The target was a heavy-metal-associated domain-containing protein, possibly represented by a single domain, and the binder was a nanobody (VHH).

Target sequence: MAGMTTRATRVLLGVRGMTRDAGERVAAHLRALPGVLQATPDDGQIEVHYDPSQHTVMDLVRAVRAQGFLAGML

Starting nanobody: DVQLVESGGGLVQPGGSLRLSCVASGFTVSDYDVGWVRQAPGKGLEWVSEIDPSGSTYYADSVKGRFAISRDNAKNTLYLQMNRLKPEDTAVYYCARGEDDYLDLKYAGQGTQVTVSS

Co-folded model of the target and the binder:
Amino acid sequence: MAGMTTRATRVLLGVRGMTRDAGERVAAHLRALPGVLQATPDDGQIEVHYDPSQHTVMDLVRAVRAQGFLAGML
Amino acid sequence: DVQLVESGGGLVQPGGSLRLSCVASGFTVSDYDVGWVRQAPGKGLEWVSEIDPSGSTYYADSVKGRFAISRDNAKNTLYLQMNRLKPEDTAVYYCARGEDDYLDLKYAGQGTQVTVSS
């Protein structure tokens, strides 16, 4: 199969010290990535729905870290 | 006991370079995501860089192209080469190991101070 199409999946990312305003900016950045369907910040976490054929969880964590945050998978 | 000990900080002029070292004990650095975080005076913690077990490297946008992370597995040591330093890079730098949840300073030393000032 030239590519495996998978269904959207969900992950919670922990983000240390994220203010509400910073969370909205990080979520907007994640939503701009191809294959990210939803990103919702809440109280030091970001819930992400994404196409796992386009991203690993670590890709998403690294996208948050690139903005300068301590972040990891929950 | 997992322990990480940072060194190599100092005072440097803008445009200068420093190499930070982090000696690890209690675990093998090549088995984990390991990296650097920093804290500027009066600011929160900022993720800087990491290297994963495969040897892939990752950087915050603010340091990309200026900093280079590496490791020496024989010495169980992590390095951060910092070039073209700016006053904004002034901070205490800590090395840290990735945990199941996310990078946590539980396994980090006292840090090493980097001051970039004319």

The site ran from a target helix bearing Arg62 and Arg65, through a loop containing Gly68 and Leu70, into a strand at Ala71, with Arg16 on a nearby loop. Numbering is sequential along each chain and follows no antibody scheme.

At the start, binder framework residues Val37, Leu45 and Trp47 gathered around target Leu70, while binder Trp47 and Asp61 made backbone hydrogen bonds with target Gly68 and Ala66, respectively. All structures and effects on binding were computed from a model's assessment of the interface, not measured.

## Mutant 1

Y58E, D101Y, Y102D and D104Y exchanged aromatic and acidic side chains. Binder Tyr58, beside CDR2, had stacked against and hydrogen-bonded to target Arg62. In CDR3, Tyr102 lay against target Gly14, Arg16, Ala71 and Gly72, Asp101 grazed target Gly72 and Met73, and Asp104 grazed target Arg16.

The mutant ranked lower than the starting design, which remained the baseline. It could not be placed reliably on the target, possibly because acids were poor substitutes for the well-packed rings.

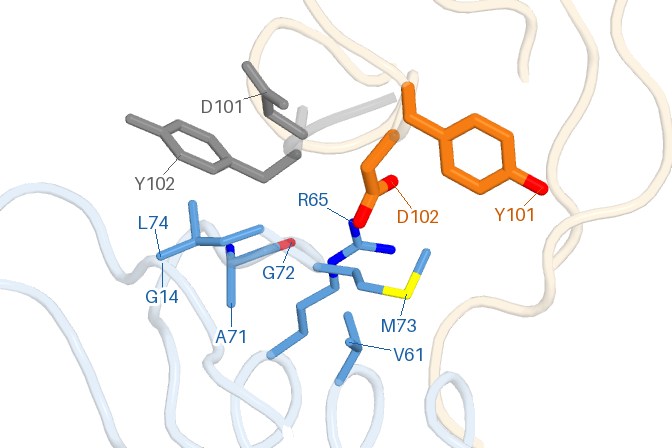
Y102D and D101Y are shown with old side chains gray, new ones orange, and target residues, including Arg65, Gly72 and Met73, blue. Here and below, any dashes link polar atoms that lie close in one sampled model; the discussion ignores those that don't recur across predictions.

## Mutant 2

D52L and Y59D altered the CDR2 region, where binder Asp52 formed a salt bridge with target Arg62 and binder Tyr59 brushed target Ala66.

The pair was predicted to destabilize the complex and was dropped. No dependable pose emerged. Leucine cannot form a salt bridge, a plausible cost, although Y59D may also have contributed.

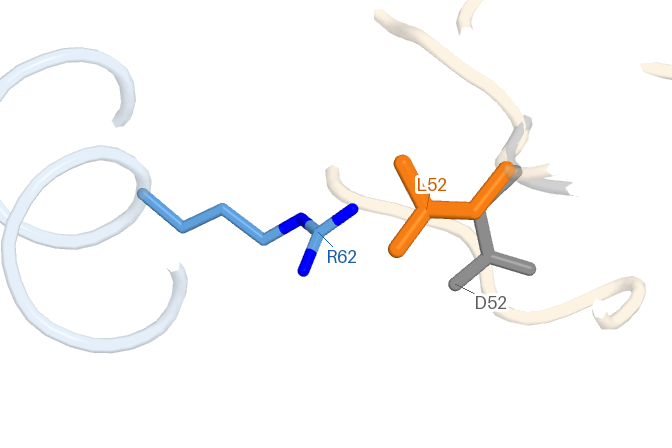
D52L is shown beside target Arg62, with the mutant overlaid on the earlier pose.

## Mutant 3

E50D shortened a binder acid that paired with target Arg62 and Arg65, and Y58F removed a hydroxyl facing that same Arg62. D101S and Y102R changed the CDR3 residues beside target Gly72.

This combination ranked lower, leaving the baseline unchanged. Its placement was uncertain, so weakened polar contacts with the helix were only one possible explanation.

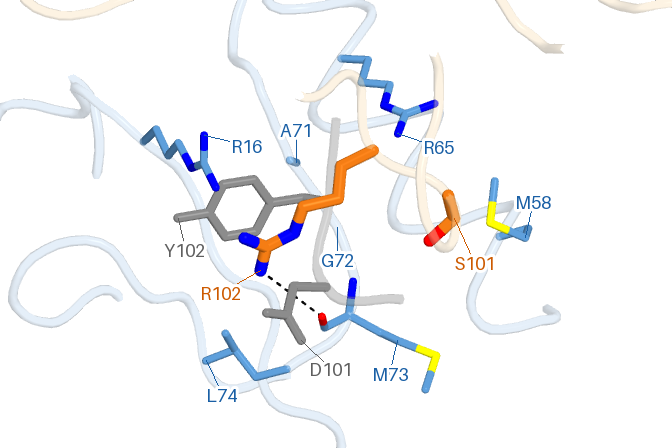
Y102R and D101S appear with target Arg16, Met58, Arg65 and Ala71 to Leu74.

## Mutant 4

D52E, D101E and D104E each lengthened a binder acid by one methylene, alongside P53T. Asp52 had paired with target Arg62, Asp101 and Asp104 had only skimmed the target, and Pro53 made no lasting contact.

The set was predicted to stabilize the complex and became the baseline. Glu52 kept the salt bridge, and Glu104 formed another with target Arg16. Glu101 rested on target Met73 and hydrogen-bonded through its backbone to target Arg65, while binder Trp47 gained packing against target Phe69. Longer reach probably helped, but no mutation was tested alone.

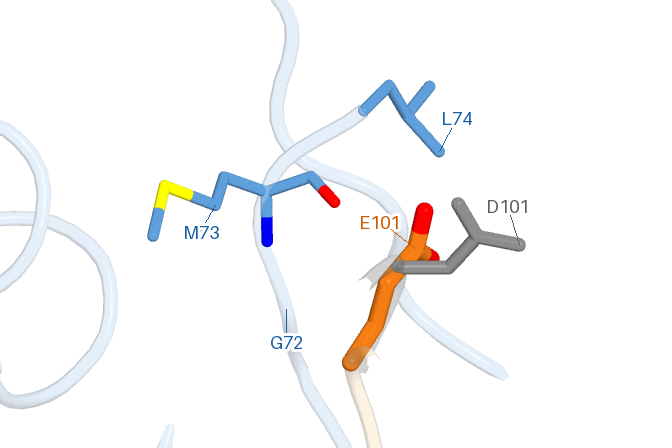
D101E is shown beside target Gly72, Met73 and Leu74.

## Mutant 5

E52D, E101D and E104D shortened the acids that contacted target Arg62, Met73 and Arg16, respectively, leaving Thr53 as the only difference from the start.

The mutant ranked below the baseline and was set aside. Asp52 and Asp104 hardly reached their arginines. Asp101 kept its backbone bond but lost its packing, and binder Tyr102 came away from target Leu70. The earlier gain therefore seemed to depend on the glutamates as a group.

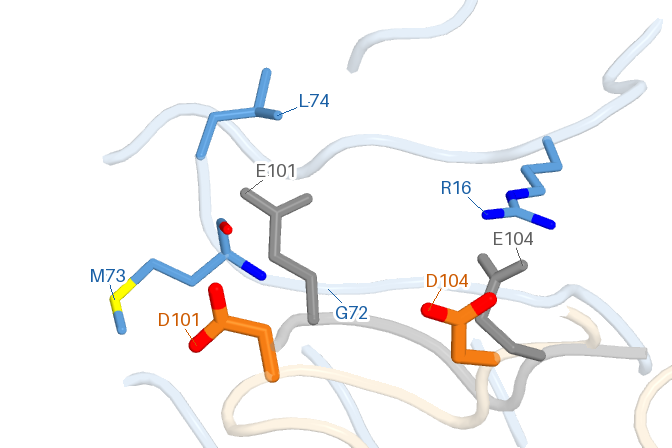
E101D and E104D appear with target Arg16, Gly72, Met73 and Leu74.

## Mutant 6

Y58F, E101S, Y102R and E104Y came next. Binder Tyr58 had hydrogen-bonded to target Arg62, Glu101 had touched target Arg65 and Met73, and Glu104 had paired with target Arg16. Tyr102 lay across the target strand and hydrogen-bonded to the backbone of target Gly14.

A large destabilization was predicted, and the baseline stood. There was no trustworthy pose to inspect, but adding a positive charge while removing an acid near target Arg16 was probably unfavorable.

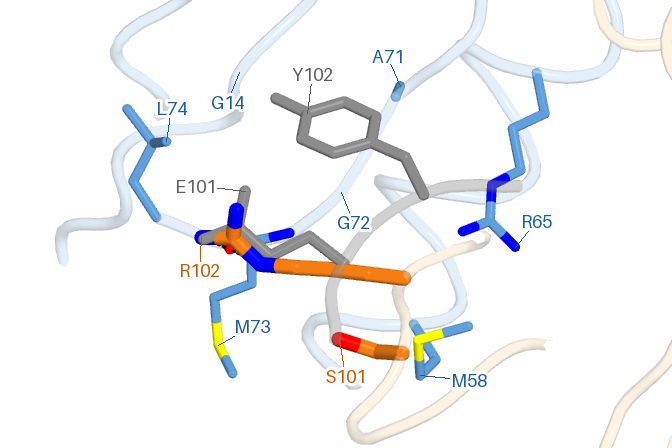
Y102R and E101S are shown among target residues including Gly14, Met58, Arg65 and Met73.

## Mutant 7

E50D and E52R changed the binder's salt-bridge partners for target Arg65 and Arg62. E101N and Y102R changed residues lying along the target strand from Ala71 to Met73.

The mutant ranked far lower and was discarded. The model found no convincing arrangement, perhaps because the new arginines were repelled by an already arginine-rich site.

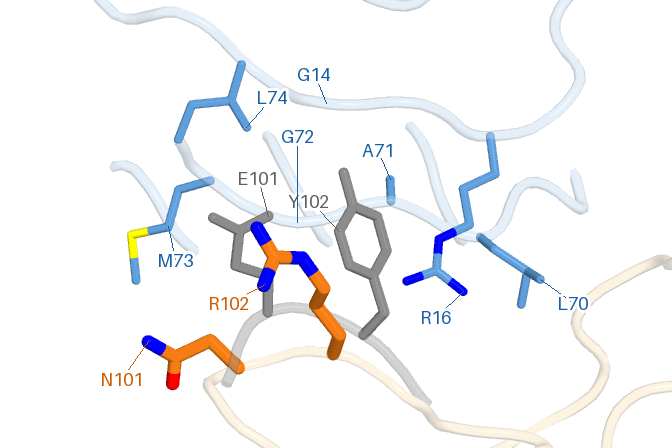
Y102R and E101N are overlaid on the earlier pose near target Gly14, Arg16 and Leu70 to Leu74.

## Mutant 8

E52D and E104D shortened the acids paired with target Arg62 and Arg16, this time retaining binder Glu101.

Together they were predicted to destabilize the complex, and neither was kept. Although the pose was unresolved, the result suggested that length mattered at one or both positions.

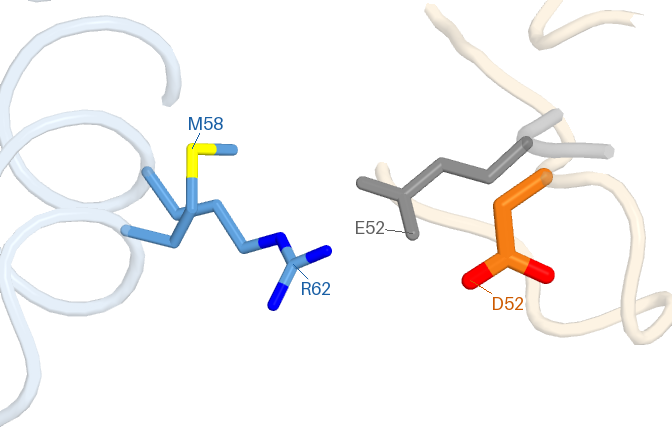
E52D is shown with target Met58 and Arg62.

## Mutant 9

Y58V put a small branched side chain where the binder ring met target Arg62. Y102W enlarged the ring lying against target Gly14, Arg16 and Leu70 to Gly72.

The result ranked far below the baseline, which was retained. No reliable pose was obtained. Both mutations removed a hydrogen-bonding hydroxyl and changed the packing shape, so either could have been responsible.

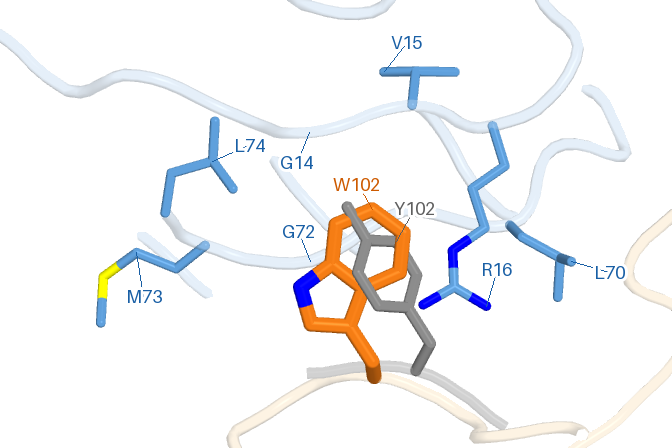
Y102W appears among target residues including Gly14, Arg16, Leu70 and Gly72.

## Mutant 10

D33S was combined with E52D and E104D. Binder Asp33, in CDR1, had no persistent target contact, whereas the glutamates paired with target Arg62 and Arg16.

The set was predicted to destabilize the complex greatly and was not carried forward. Its binding geometry remained uncertain. The steeper fall than in mutant 8 suggested an added cost from Ser33, which the contacts did not explain.

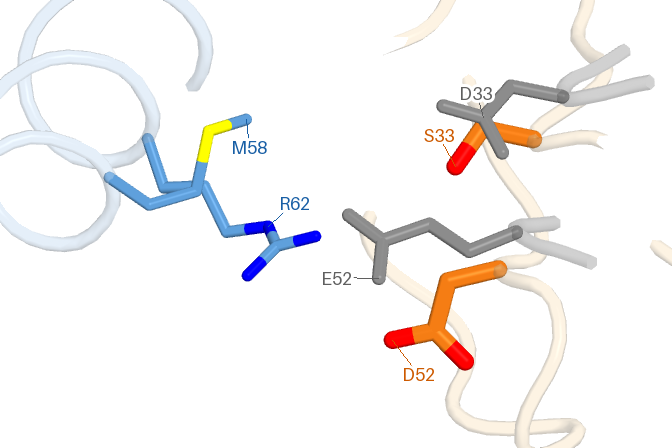
E52D and D33S are shown with target Met58 and Arg62.

## Mutant 11

E50Q and Y58D altered the binder's contacts with target Arg65 and Arg62. E101W and Y102H replaced CDR3 residues touching target Met73 and Gly14, respectively.

The ranking fell sharply, and the baseline stayed. The mutant could not be positioned with confidence. Neutralizing Glu50 and replacing both tyrosines may have weakened the helix and strand contacts at once.

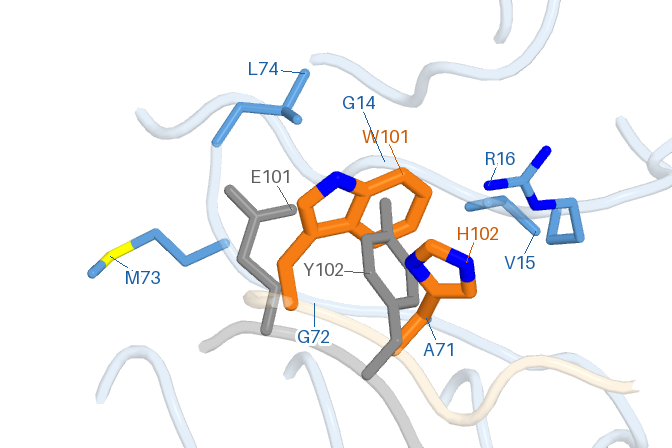
E101W and Y102H appear with target Gly14 to Arg16 and Ala71 to Leu74.

## Mutant 12

E101D and L103Q both fell in CDR3. Binder Glu101 had rested on target Met73 with a backbone bond to target Arg65, and binder Leu103 had just brushed target Arg16.

This pair was predicted to stabilize the complex substantially and became the baseline. Gln103 hydrogen-bonded through its backbone to target Arg16, while Asp101 held no steady contact. Binder Tyr102 left target Gly14 and Arg16 and gained packing against target Arg65. A polar residue at 103 may have favored a different seating of the loop, though the mutations were not separated.

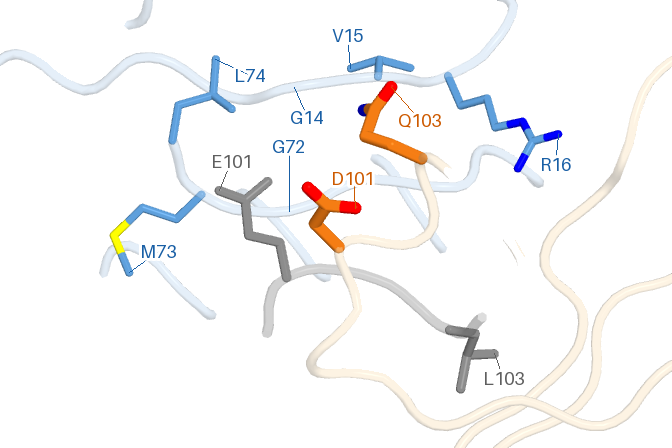
E101D and L103Q are shown with target Gly14 to Arg16 and Gly72 to Leu74.

## Mutant 13

D33V, D101E and K106Q changed binder residues in CDR1 and CDR3, none of which consistently touched the target in the baseline.

The mutant ranked higher and took over as the baseline. Glu101 packed against target Met58 and regained its backbone bond to target Arg65. Binder Tyr102 exchanged target Arg65 and Leu70 for Met58 and Met73, pairing backbones with the latter. Binder Gln103 lost its bond to target Arg16, which Gln106 grazed, and Val33 made no stable contact. A better CDR3 fit against the methionines was a plausible source of the combined gain.

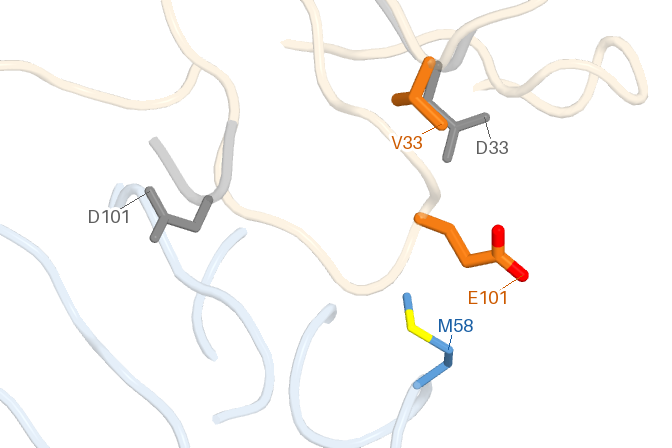
D101E and D33V appear with target Met58, the old binder overlaid on the new pose.

## Mutant 14

V33Y, E101D, Q103S and E104D were made together. Binder Val33 had no regular partner, Glu101 touched target Met58, and the backbones of Glu101 and Gln103 bonded to target Arg65. Glu104 paired with target Arg16 and packed against it and target Leu70.

The mutant ranked far lower and was dropped. Asp104 kept the salt bridge without the packing, Asp101 disengaged, and Tyr33 and Ser103 only skimmed the target. Binder Tyr102 lost its backbone bond with target Met73, suggesting a general loosening of CDR3.

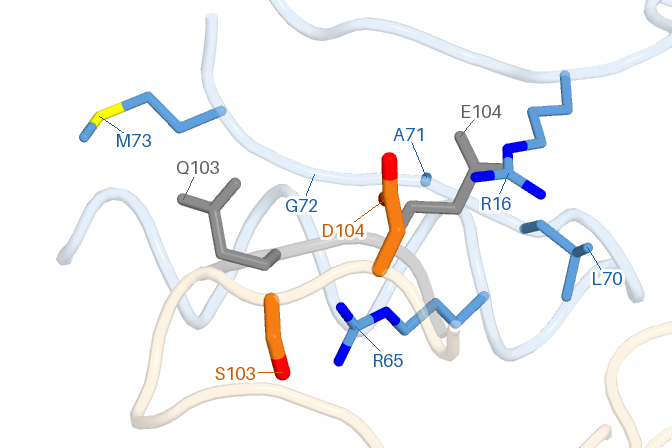
E104D and Q103S are shown with target Arg16, Arg65 and Leu70 to Met73.

## Mutant 15

The mutations were T53I, Q103G, E104D and Q106T. Binder Thr53 had no lasting contact, Gln103 bonded to target Arg65, Glu104 engaged target Arg16 and Leu70, and Gln106 brushed that same Arg16.

Destabilization was predicted, so the baseline held. The contacts offered little explanation: Gly103 kept the backbone bond, and Asp104 retained both partners while adding a hydrogen bond to the backbone of target Ala71. Glycine may have made the loop too flexible.

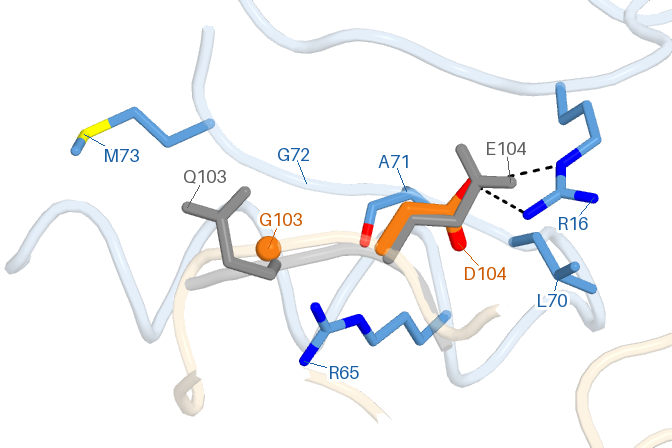
E104D and Q103G appear beside target Arg16, Arg65 and Leu70 to Met73.

## Mutant 16

E52Y replaced the binder acid paired with target Arg62. E101D and E104D shortened those contacting target Met58 and Arg16, respectively.

These were predicted to destabilize the complex markedly, and none was kept. In a shifted pose, Tyr52 hydrogen-bonded to target Arg62, while binder Tyr58 no longer did. Asp101 lost its contacts and Asp104 scarcely reached target Arg16. Losing salt bridges at both ends of the site probably contributed.

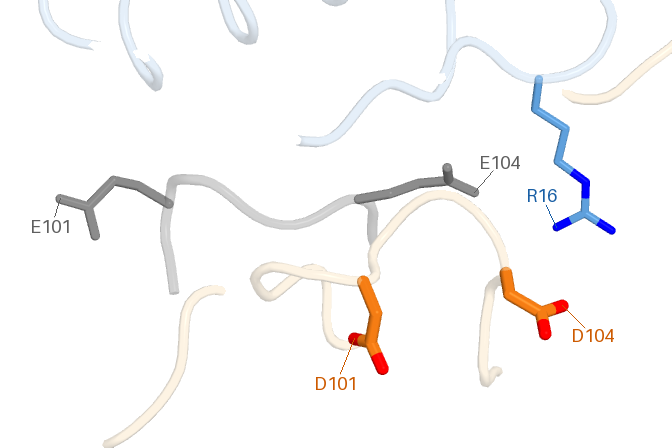
E104D and E101D are shown with target Arg16, the old binder overlaid on the new pose.

## Mutant 17

Y59L, E101V and Q103K were combined. Binder Tyr59 had grazed target Ala66, Glu101 had packed against target Met58, and both Glu101 and Gln103 had backbone bonds to target Arg65.

The mutant ranked far below the baseline and was rejected. The pose moved and both backbone bonds disappeared, leaving Val101 against target Leu70 and Lys103 brushing target Arg16. Binder Glu50 gained a salt bridge with target Arg62, but binder Tyr58 lost its hydrogen bond there. A more positive CDR3 may have sat poorly among the arginines.

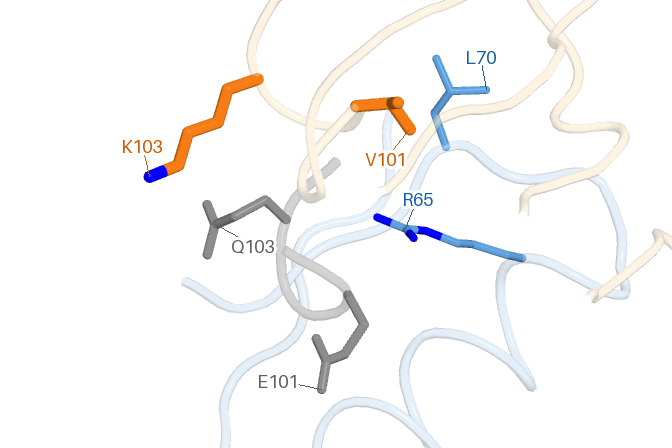
E101V and Q103K appear with target Arg65 and Leu70, the old binder overlaid on the new pose.

## Final design and site preferences

Mutant 13 was the best design, ranking far higher than the start with a confidently predicted interface. It carried D33V, D52E, P53T, D101E, L103Q, D104E and K106Q.

Final nanobody: DVQLVESGGGLVQPGGSLRLSCVASGFTVSDYVVGWVRQAPGKGLEWVSEIETSGSTYYADSVKGRFAISRDNAKNTLYLQMNRLKPEDTAVYYCARGEDEYQELQYAGQGTQVTVSS

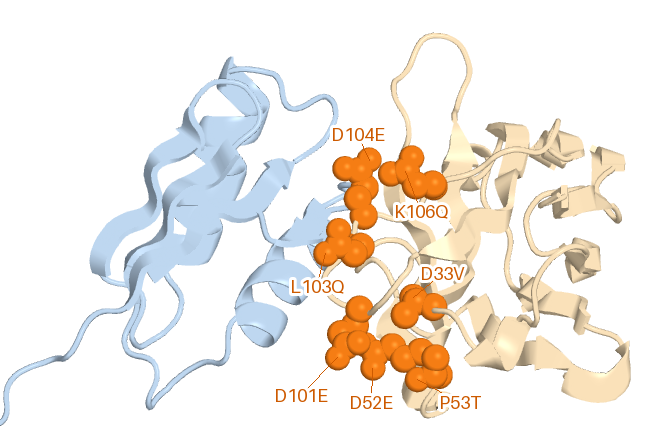
The whole final complex is shown with the target pale blue, the binder pale orange and side chains that differ from the start as orange spheres.

The predictions favored acids facing the target's arginines around a hydrophobic center. Binder Val37, Leu45 and Trp47, never varied, covered target Leu70, while binder Glu50, Glu52 and Glu104 paired with target Arg65, Arg62 and Arg16, respectively. Glutamate was preferred to aspartate at 52 and 104, judged as a pair.

The favored designs also kept binder Tyr58 against target Arg62 and binder Tyr102 against the target strand. Every mutant replacing Tyr102 ranked lower, always alongside other mutations, and Glu50 and Tyr58 were never changed without it. In the final CDR3, Glu101 and Tyr102 covered target Met58, and the backbones of Glu101 and Gln103 held target Arg65, although aspartate at 101 also appeared in a strongly improved design.

The predictions argued against shortening the salt-bridging acids, replacing the interface tyrosines, or adding positive charge at binder positions 52, 102 or 103.